The starting design is a 91-residue helical minibinder that rests mainly by its second and fourth helices against an HTH merR-type domain-containing protein from Alphaproteobacteria. All structures and outcomes here are computed predictions of binding, and none comes from an assay.

Target: MLKSDSAFKTISEVSHVLEIPHHILRFWELKFTQLSPLKMGGGRRYYRPEDIKLLTRLKELIYSDGLTIKGVKKLIKDKGIKAVLNKNNTDLILNDVNTDKINLLSELKDIRNILKEAI

Starting design: KKEEEKKRFFRVLYLALKRKIRKLKKKKKKGKGDDDDDDEIDVLEDIAKAAEKYIEDSGDESAENYEKIADKLDDDDVDDLIELFFILQMK

Structure prediction before any mutation:
Amino acid sequence: MLKSDSAFKTISEVSHVLEIPHHILRFWELKFTQLSPLKMGGGRRYYRPEDIKLLTRLKELIYSDGLTIKGVKKLIKDKGIKAVLNKNNTDLILNDVNTDKINLLSELKDIRNILKEAI
Amino acid sequence: KKEEEKKRFFRVLYLALKRKIRKLKKKKKKGKGDDDDDDEIDVLEDIAKAAEKYIEDSGDESAENYEKIADKLDDDDVDDLIELFFILQMK
């Protein structure tokens, strides 16, 4: 069943569309105040299209660009949420951020590769 | 060595999560807990439960070294460990 782009999505629907487990989505809610899902009757969470856009962008920044949550928070603080959401600005944003803090993930690179091979 | 690093990661992550959960529950008991604290406890417990699956087959119960490592981690360190665990799950 297709929903419109303006429709609210449940956490299960977002989890399936973005391929992100429930506990990760809930964890990112705790870490990013810009995520403010609506809590409705029955205790269900509903994500707006803007929330889904931010979640998609977070996945890209963390997975593809190798940023930590701390690094993404700093980008949002320094550049603003609109700049971070704009995919076309990624190279400029990363050049302006302190690379030593972003490169914490590179120090974990060997651990990550070891864990990938062990699985 | 790779297998030992994997065991260390999951053990340290689990212990760090348990310590943070314990601190949050203690804060709620002594002081003013709020609904945001309850949500954090639930999320961290779900993450710890997921991580526990990776360590239950291990017979290594030498917790002292892992606890010393977990004691040195701040909240940002724990967030980094959680994020790395998520990256492993999304593969």
């Amino acid at each position: 069943m297709l929903k419109s782009d303006s429709a609210f999505k449940t956490i299960s629907e977002v989890s399936h569309v973005l391929e992100i487990p429930h506990h990760i989505l809930r964890f990112w809610e705790l870490k990013f105040t810009q995520l403010s899902p609506l809590k409705m009757g029955g205790g269900r969470r509903y994500y707006r299209p803007e929330d889904i856009k931010l979640l998609t962008r977070l996945k890209e920044l963390i997975y593809s660009d190798g940023l930590t949550i701390k690094g993404v928070k700093k980008l949002i603080k320094d550049k603003g949420i609109k700049a971070v959401l704009n995919k076309n600005n990624t190279d400029l944003i990363l050049n302006d951020v302190n690379t030593d803090k972003i490169n914490l993930l590179s120090e974990l690179k060997d651990i990550r590769n070891i864990l990938k091979e062990a699985i | 060595k790779k297998e030992e690093e994997k065991k260390r990661f999951f053990r340290v992550l689990y212990l760090a999560l348990k310590r943070k959960i314990r601190k949050l529950k203690k804060k709620k008991k002594k002081g003013k807990g709020d609904d945001d604290d309850d949500d954090e406890i639930d999320v961290l417990e779900d993450i710890a439960k997921a991580a526990e699956k990776y360590i239950e087959d291990s017979g290594d119960e030498s917790a002292e070294n892992y606890e010393k490592i977990a004691d040195k981690l701040d909240d940002d360190d724990v967030d980094d460990l959680i994020e790395l665990f998520f990256i492993l799950q999304m593969k």

On binder helix 2, E40, V43 and I47 cover a patch formed by target H23, R26, F27 and L30, while D39 and D46 form salt bridges with target R45 and R26. On helix 4, D76 and D79 pair with target K70 and K31, I82 lies against target F27, E83 against I62, F86 against I24, and I87 and M90 against Y63. Replacements are always in the binder, and each mutant is compared with the parent, the best design up to that point.

The mutant with K6->F, V43->L and F86->Y scores below the parent. F6 finds target I114, L43 adds target H23 to the valine's contacts, and Y86 reaches beyond target I24 to I20 and P21. These added contacts do not explain the decline, and no single replacement can be blamed.

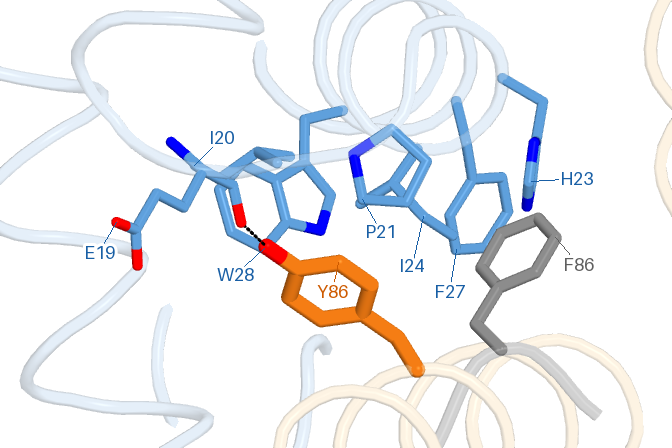
F86->Y beside target I20, P21 and I24, with the old side chain gray, the new one orange and target residues blue. The close-ups each come from a single predicted structure, whose polar contacts are dashed; some don't hold up in repeat predictions, and the text doesn't count them.

K6->I, V43->W, D46->S and L88->I together score far below the parent. The complex can no longer be placed reliably, so the new contacts are unknown. Tryptophan may be too bulky where valine met target R26, F27 and L30, and serine cannot keep the salt bridge to R26, but neither is tested alone.

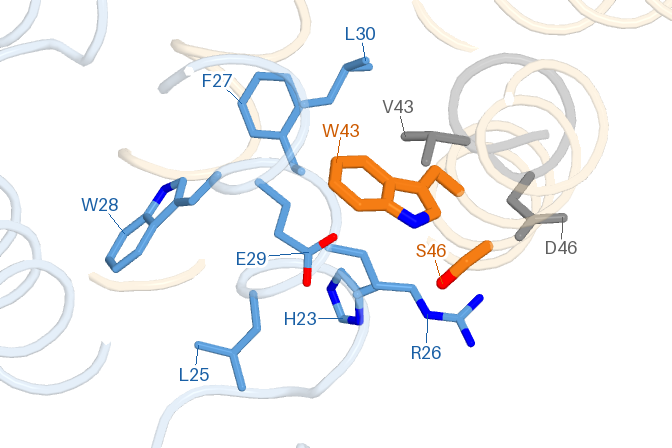
V43->W and D46->S with target H23, R26, F27 and L30.

E4->K scores level with the parent. Neither side chain holds a steady contact with the target, which may be why reversing the charge matters little. Elsewhere, binder D76 loses its salt bridge to target K70.

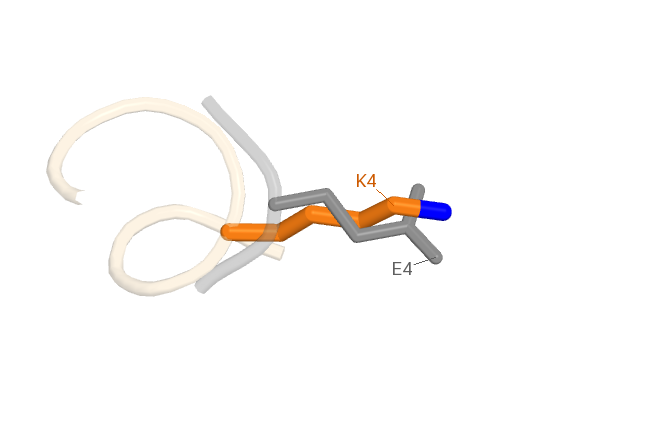
E4->K, with the old binder laid onto the new pose and no target residue near enough to draw.

With A50->S, the result is essentially unchanged. The alanine has no lasting target contact, and the small polar serine only grazes target H23. The bridge from binder D76 to target K70 again drops out at no evident cost.

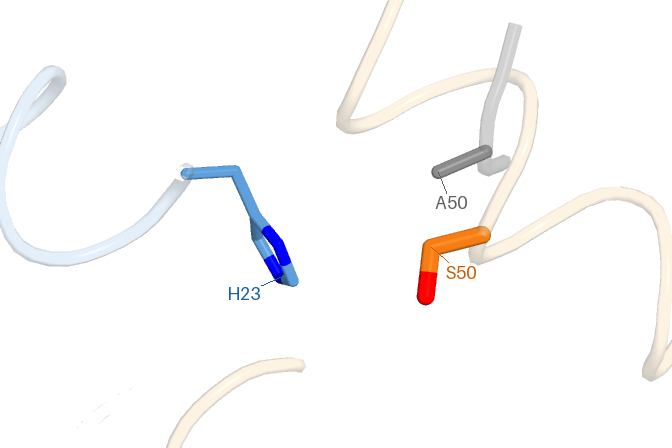
A50->S next to target H23.

M90->Q also ties with the parent. Glutamine lies against target Y63 as methionine does, suggesting that a polar side chain of similar length serves here too. Binder D42 gains a salt bridge to target R26.

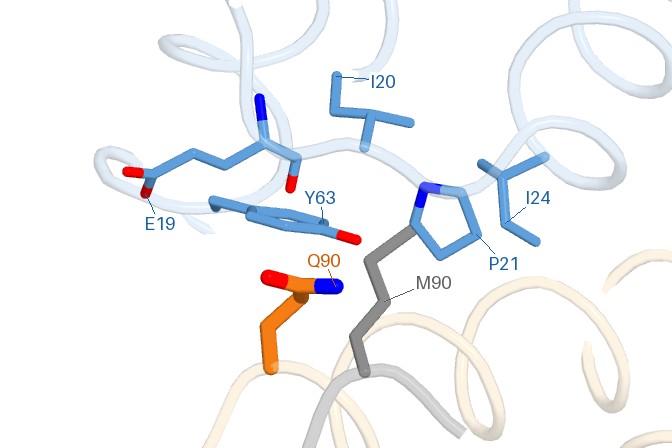
M90->Q near target P21, I24 and Y63.

Combining D80->Q, E83->D and L88->M makes no clear difference. The shorter D83 leaves target I62 to contact target I69 and hydrogen-bond to its backbone. Position 80 trades a light touch on target T68 for one on E107, and position 88 stays out of contact.

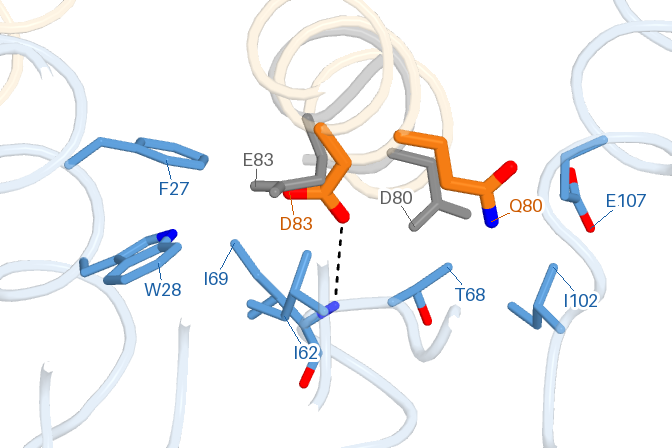
E83->D and D80->Q among target I62, T68, I69 and E107.

A mutant carrying K2->F, D46->Q and K91->E comes out about even with the parent. Positions 2 and 91 have no steady target contact before or after. Q46 gives up the salt bridge to target R26 and just brushes H23, but binder D39 now pairs with R26, which may compensate. D39 also nears the like-charged target E29, and the bridge to target K70 is lost.

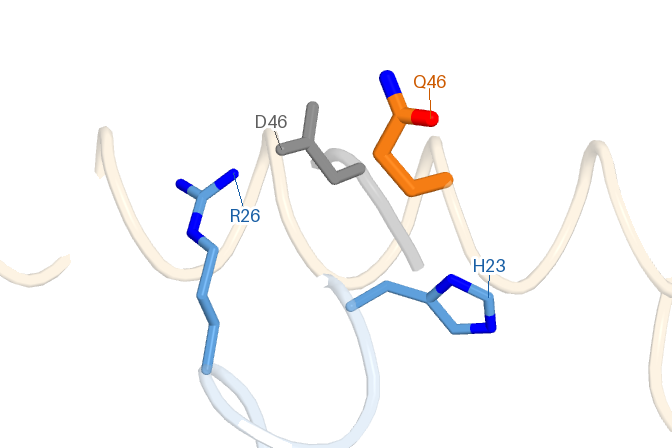
D46->Q with target H23 and R26.

E83->M scores above the parent. The glutamate lies against target I62 alone, whereas methionine nestles among target I24, F27, W28, I62 and I69. The likely reason for the gain is that a flexible, uncharged side chain fills this hydrophobic pocket without the cost of burying a carboxylate. Binder N65 also gains a hydrogen bond to the backbone of target A118, and binder D80 settles against target T68. This mutant becomes the parent.

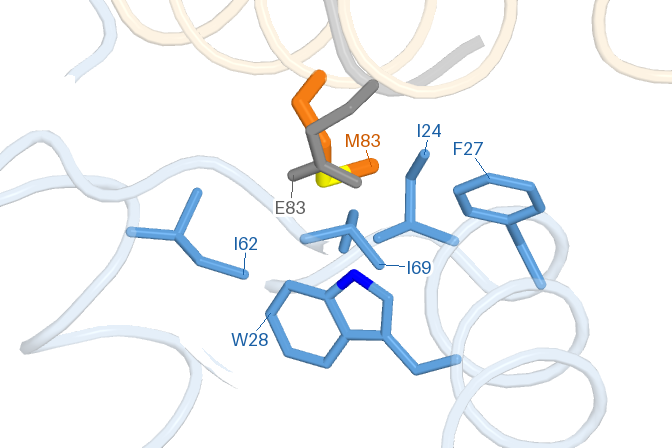
E83->M among target I24, F27, W28, I62 and I69.

S62->N leaves the standing where it is. This position on binder helix 3 makes no steady target contact with either small polar side chain.

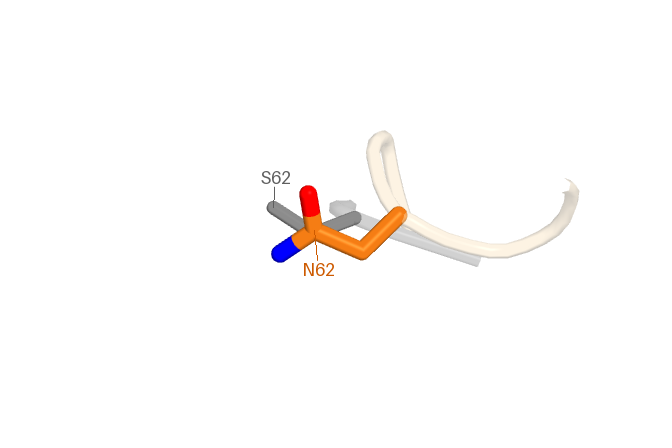
S62->N, with no target residue close enough to draw.

With K20->R, I69->Y and I82->L, the mutant falls far below the parent. No dependable pose emerges. In the parent, binder I69 fits against target I114, L115 and A118, and binder I82 against target F27, so a bulky tyrosine or a differently branched leucine could upset the packing. Arginine keeps a positive charge at a position that lies near target K31. The three effects cannot be separated.

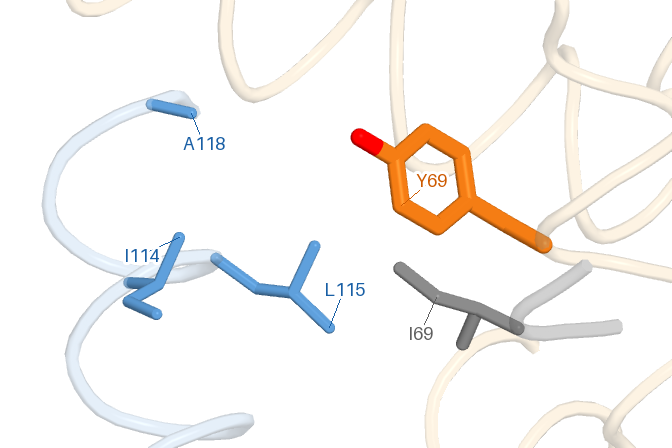
I69->Y in the binder, facing target I114, L115 and A118.

E4->K, R8->N and F86->W jointly score above the parent. In the parent, F86 contacts target I20, P21, I24 and W28. The larger indole lets go of I20, keeps the rest and extends to target K59, I62 and Y63. K4 only skims target I119, N8 touches target L115 and I119 more lightly than the arginine does, and binder N65 loses its hydrogen bond. The broader nonpolar cover from tryptophan is a plausible cause, though it is not isolated. All three replacements are carried forward.

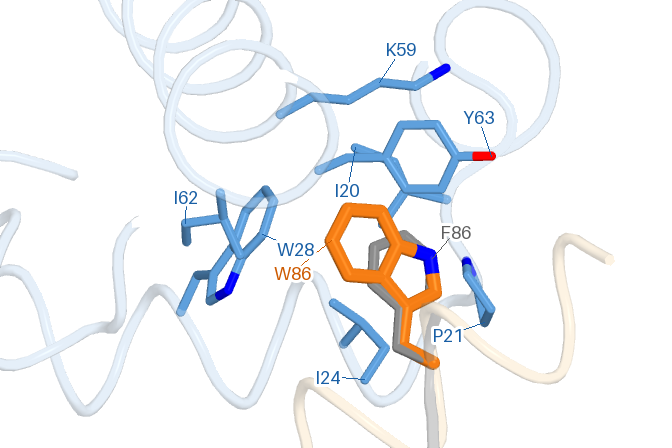
F86->W with target P21, I24, W28, K59, I62 and Y63.

The set K1->S, N65->E, D76->E and D80->N scores above this parent. N80 stays against target E107 without the aspartate's like charge, though it no longer rests on target T68. The longer E76 keeps the salt bridge to target K70 and also packs against that lysine, while coming close to the acidic E107 itself. E65 makes a glancing contact with target A118, and position 1 remains free. Less repulsion at 80 and closer packing at 76 may both contribute, and all four replacements pass into the new parent.

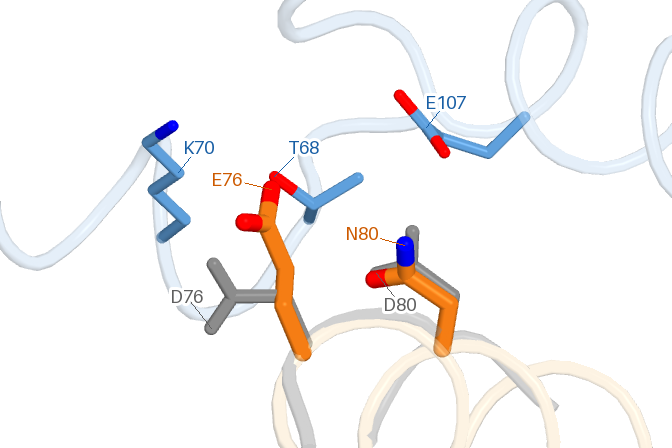
D80->N and D76->E near target T68, K70 and E107.

M83->Y on its own scores far below the parent. Tyrosine keeps target I62, hydrogen-bonds to its backbone and reaches target L104, but loses the methionine's contacts with target I24, F27, W28 and I69. The rigid ring apparently cannot settle into the pocket. New contacts from binder K4 and N8 to target I119 and L115 do not make up for it.

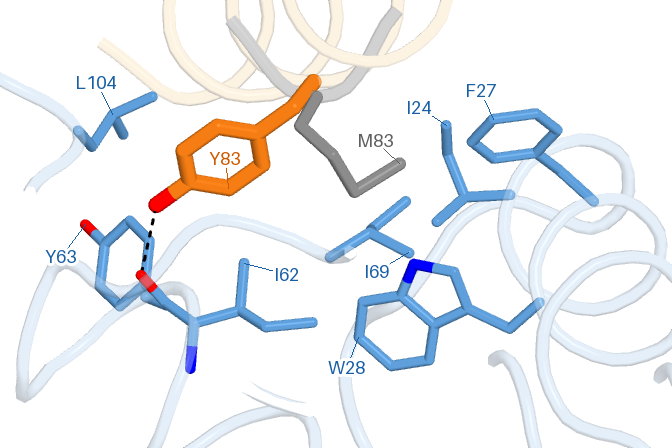
M83->Y with target I24, F27, W28, I62, I69 and L104.

E5->K, E40->M, I47->Q and M90->I put the mutant below the parent. Q47 hydrogen-bonds to target H23 but leaves F27, I90 loses target Y63, and position 5 loses a faint contact with target R112. M40 adds target F27 to its contact with L30. Helix 2 rearranges its contacts, with binder V43 leaving target L30 and D42 replacing D46 at target R26, and binder W86 parts from target K59. Lost packing on the aromatic residues may contribute, but the cause is unresolved.

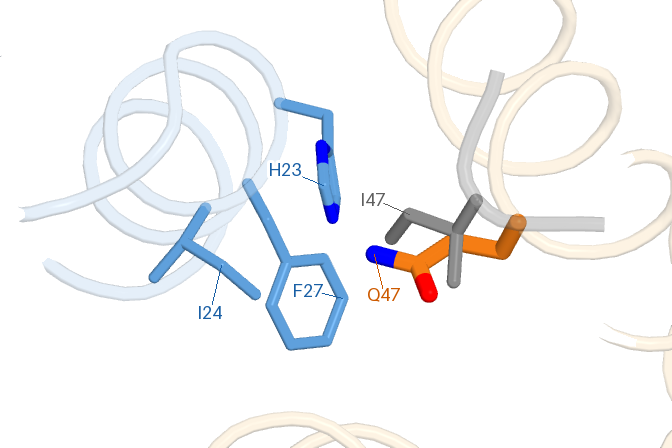
I47->Q beside target H23, I24 and F27.

D39->E is on a par with the parent. The aspartate bridges target K39 and R45, while the longer glutamate bridges target R26 and R45 and lies against L30. Binder D42 also pairs with R26. This basic patch seems to accept either acid.

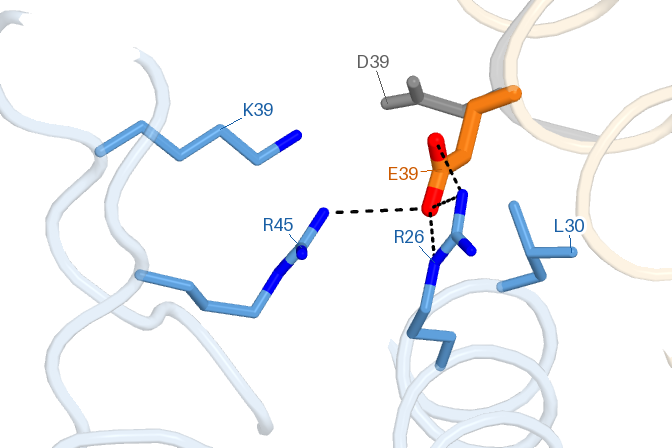
D39->E in the binder, with target R26, L30, K39 and R45.

K20->L, D79->H, M83->F and M90->D land far below the parent. The pose shifts, pulling binder E40 off target L30 and V43 off target R26 and F27. L20 escapes the like charge of target K31 and meets H23. H79 gives up the salt bridge to K31, instead contacting target I24, F27 and I69 and hydrogen-bonding to W28. D90 leaves target Y63 and sits near the acidic target E19. F83, like the tyrosine, loses target F27, W28 and I69 and reaches L104, which fits a pocket unsuited to rings, although the other replacements may share the blame.

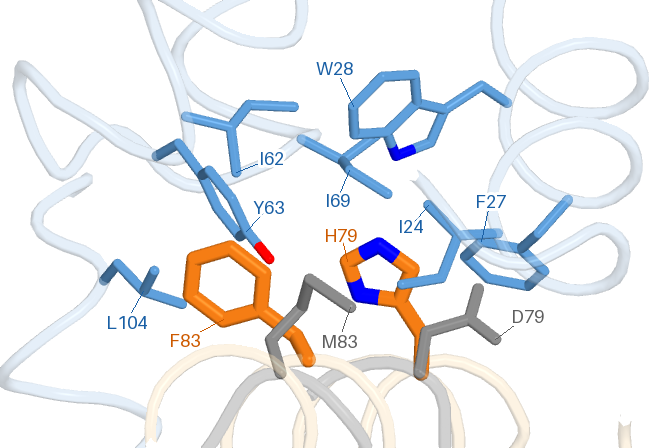
M83->F and D79->H with target I24, F27, W28, I62 and I69, the old binder laid onto the new pose.

The best design overall carries K1->S, E4->K, R8->N, N65->E, D76->E, D80->N, E83->M and F86->W. It scores far above the start, and its interface is predicted with confidence.

Final design: SKEKEKKNFFRVLYLALKRKIRKLKKKKKKGKGDDDDDDEIDVLEDIAKAAEKYIEDSGDESAEEYEKIADKLDDEDVDNLIMLFWILQMK

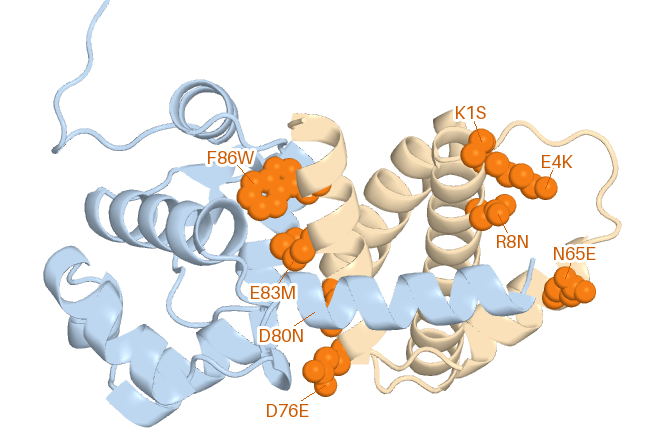
The whole final complex, with the target pale blue, the binder pale orange and side chains that differ from the start as orange spheres.

Against this target, the predictions favor a flexible hydrophobic side chain at binder position 83, with methionine filling the pocket of target I24, F27, W28, I62 and I69. This is the best-supported preference, since single replacements test it. With less certainty, they favor tryptophan at binder 86, spanning target P21 to Y63, and a neutral amide at binder 80 beside target E107.

The rest of the modelled interface uses aliphatic side chains: binder V43, I47 and I82 around target F27, binder I69, L81 and L84 on the helix from target L108 to A118, and binder I87 on target Y63. Methionine or glutamine serves at binder 90. Acids at binder 39, 46, 76 and 79 meet the target's lysines and arginines, though the bridges from 46 and 76 can lapse with little effect. The predictions argue against an aromatic ring or an acid at binder 83. Large rings at binder 43 and 69, glutamine at 47 and aspartate at 90 call for caution, although each appears only alongside other replacements.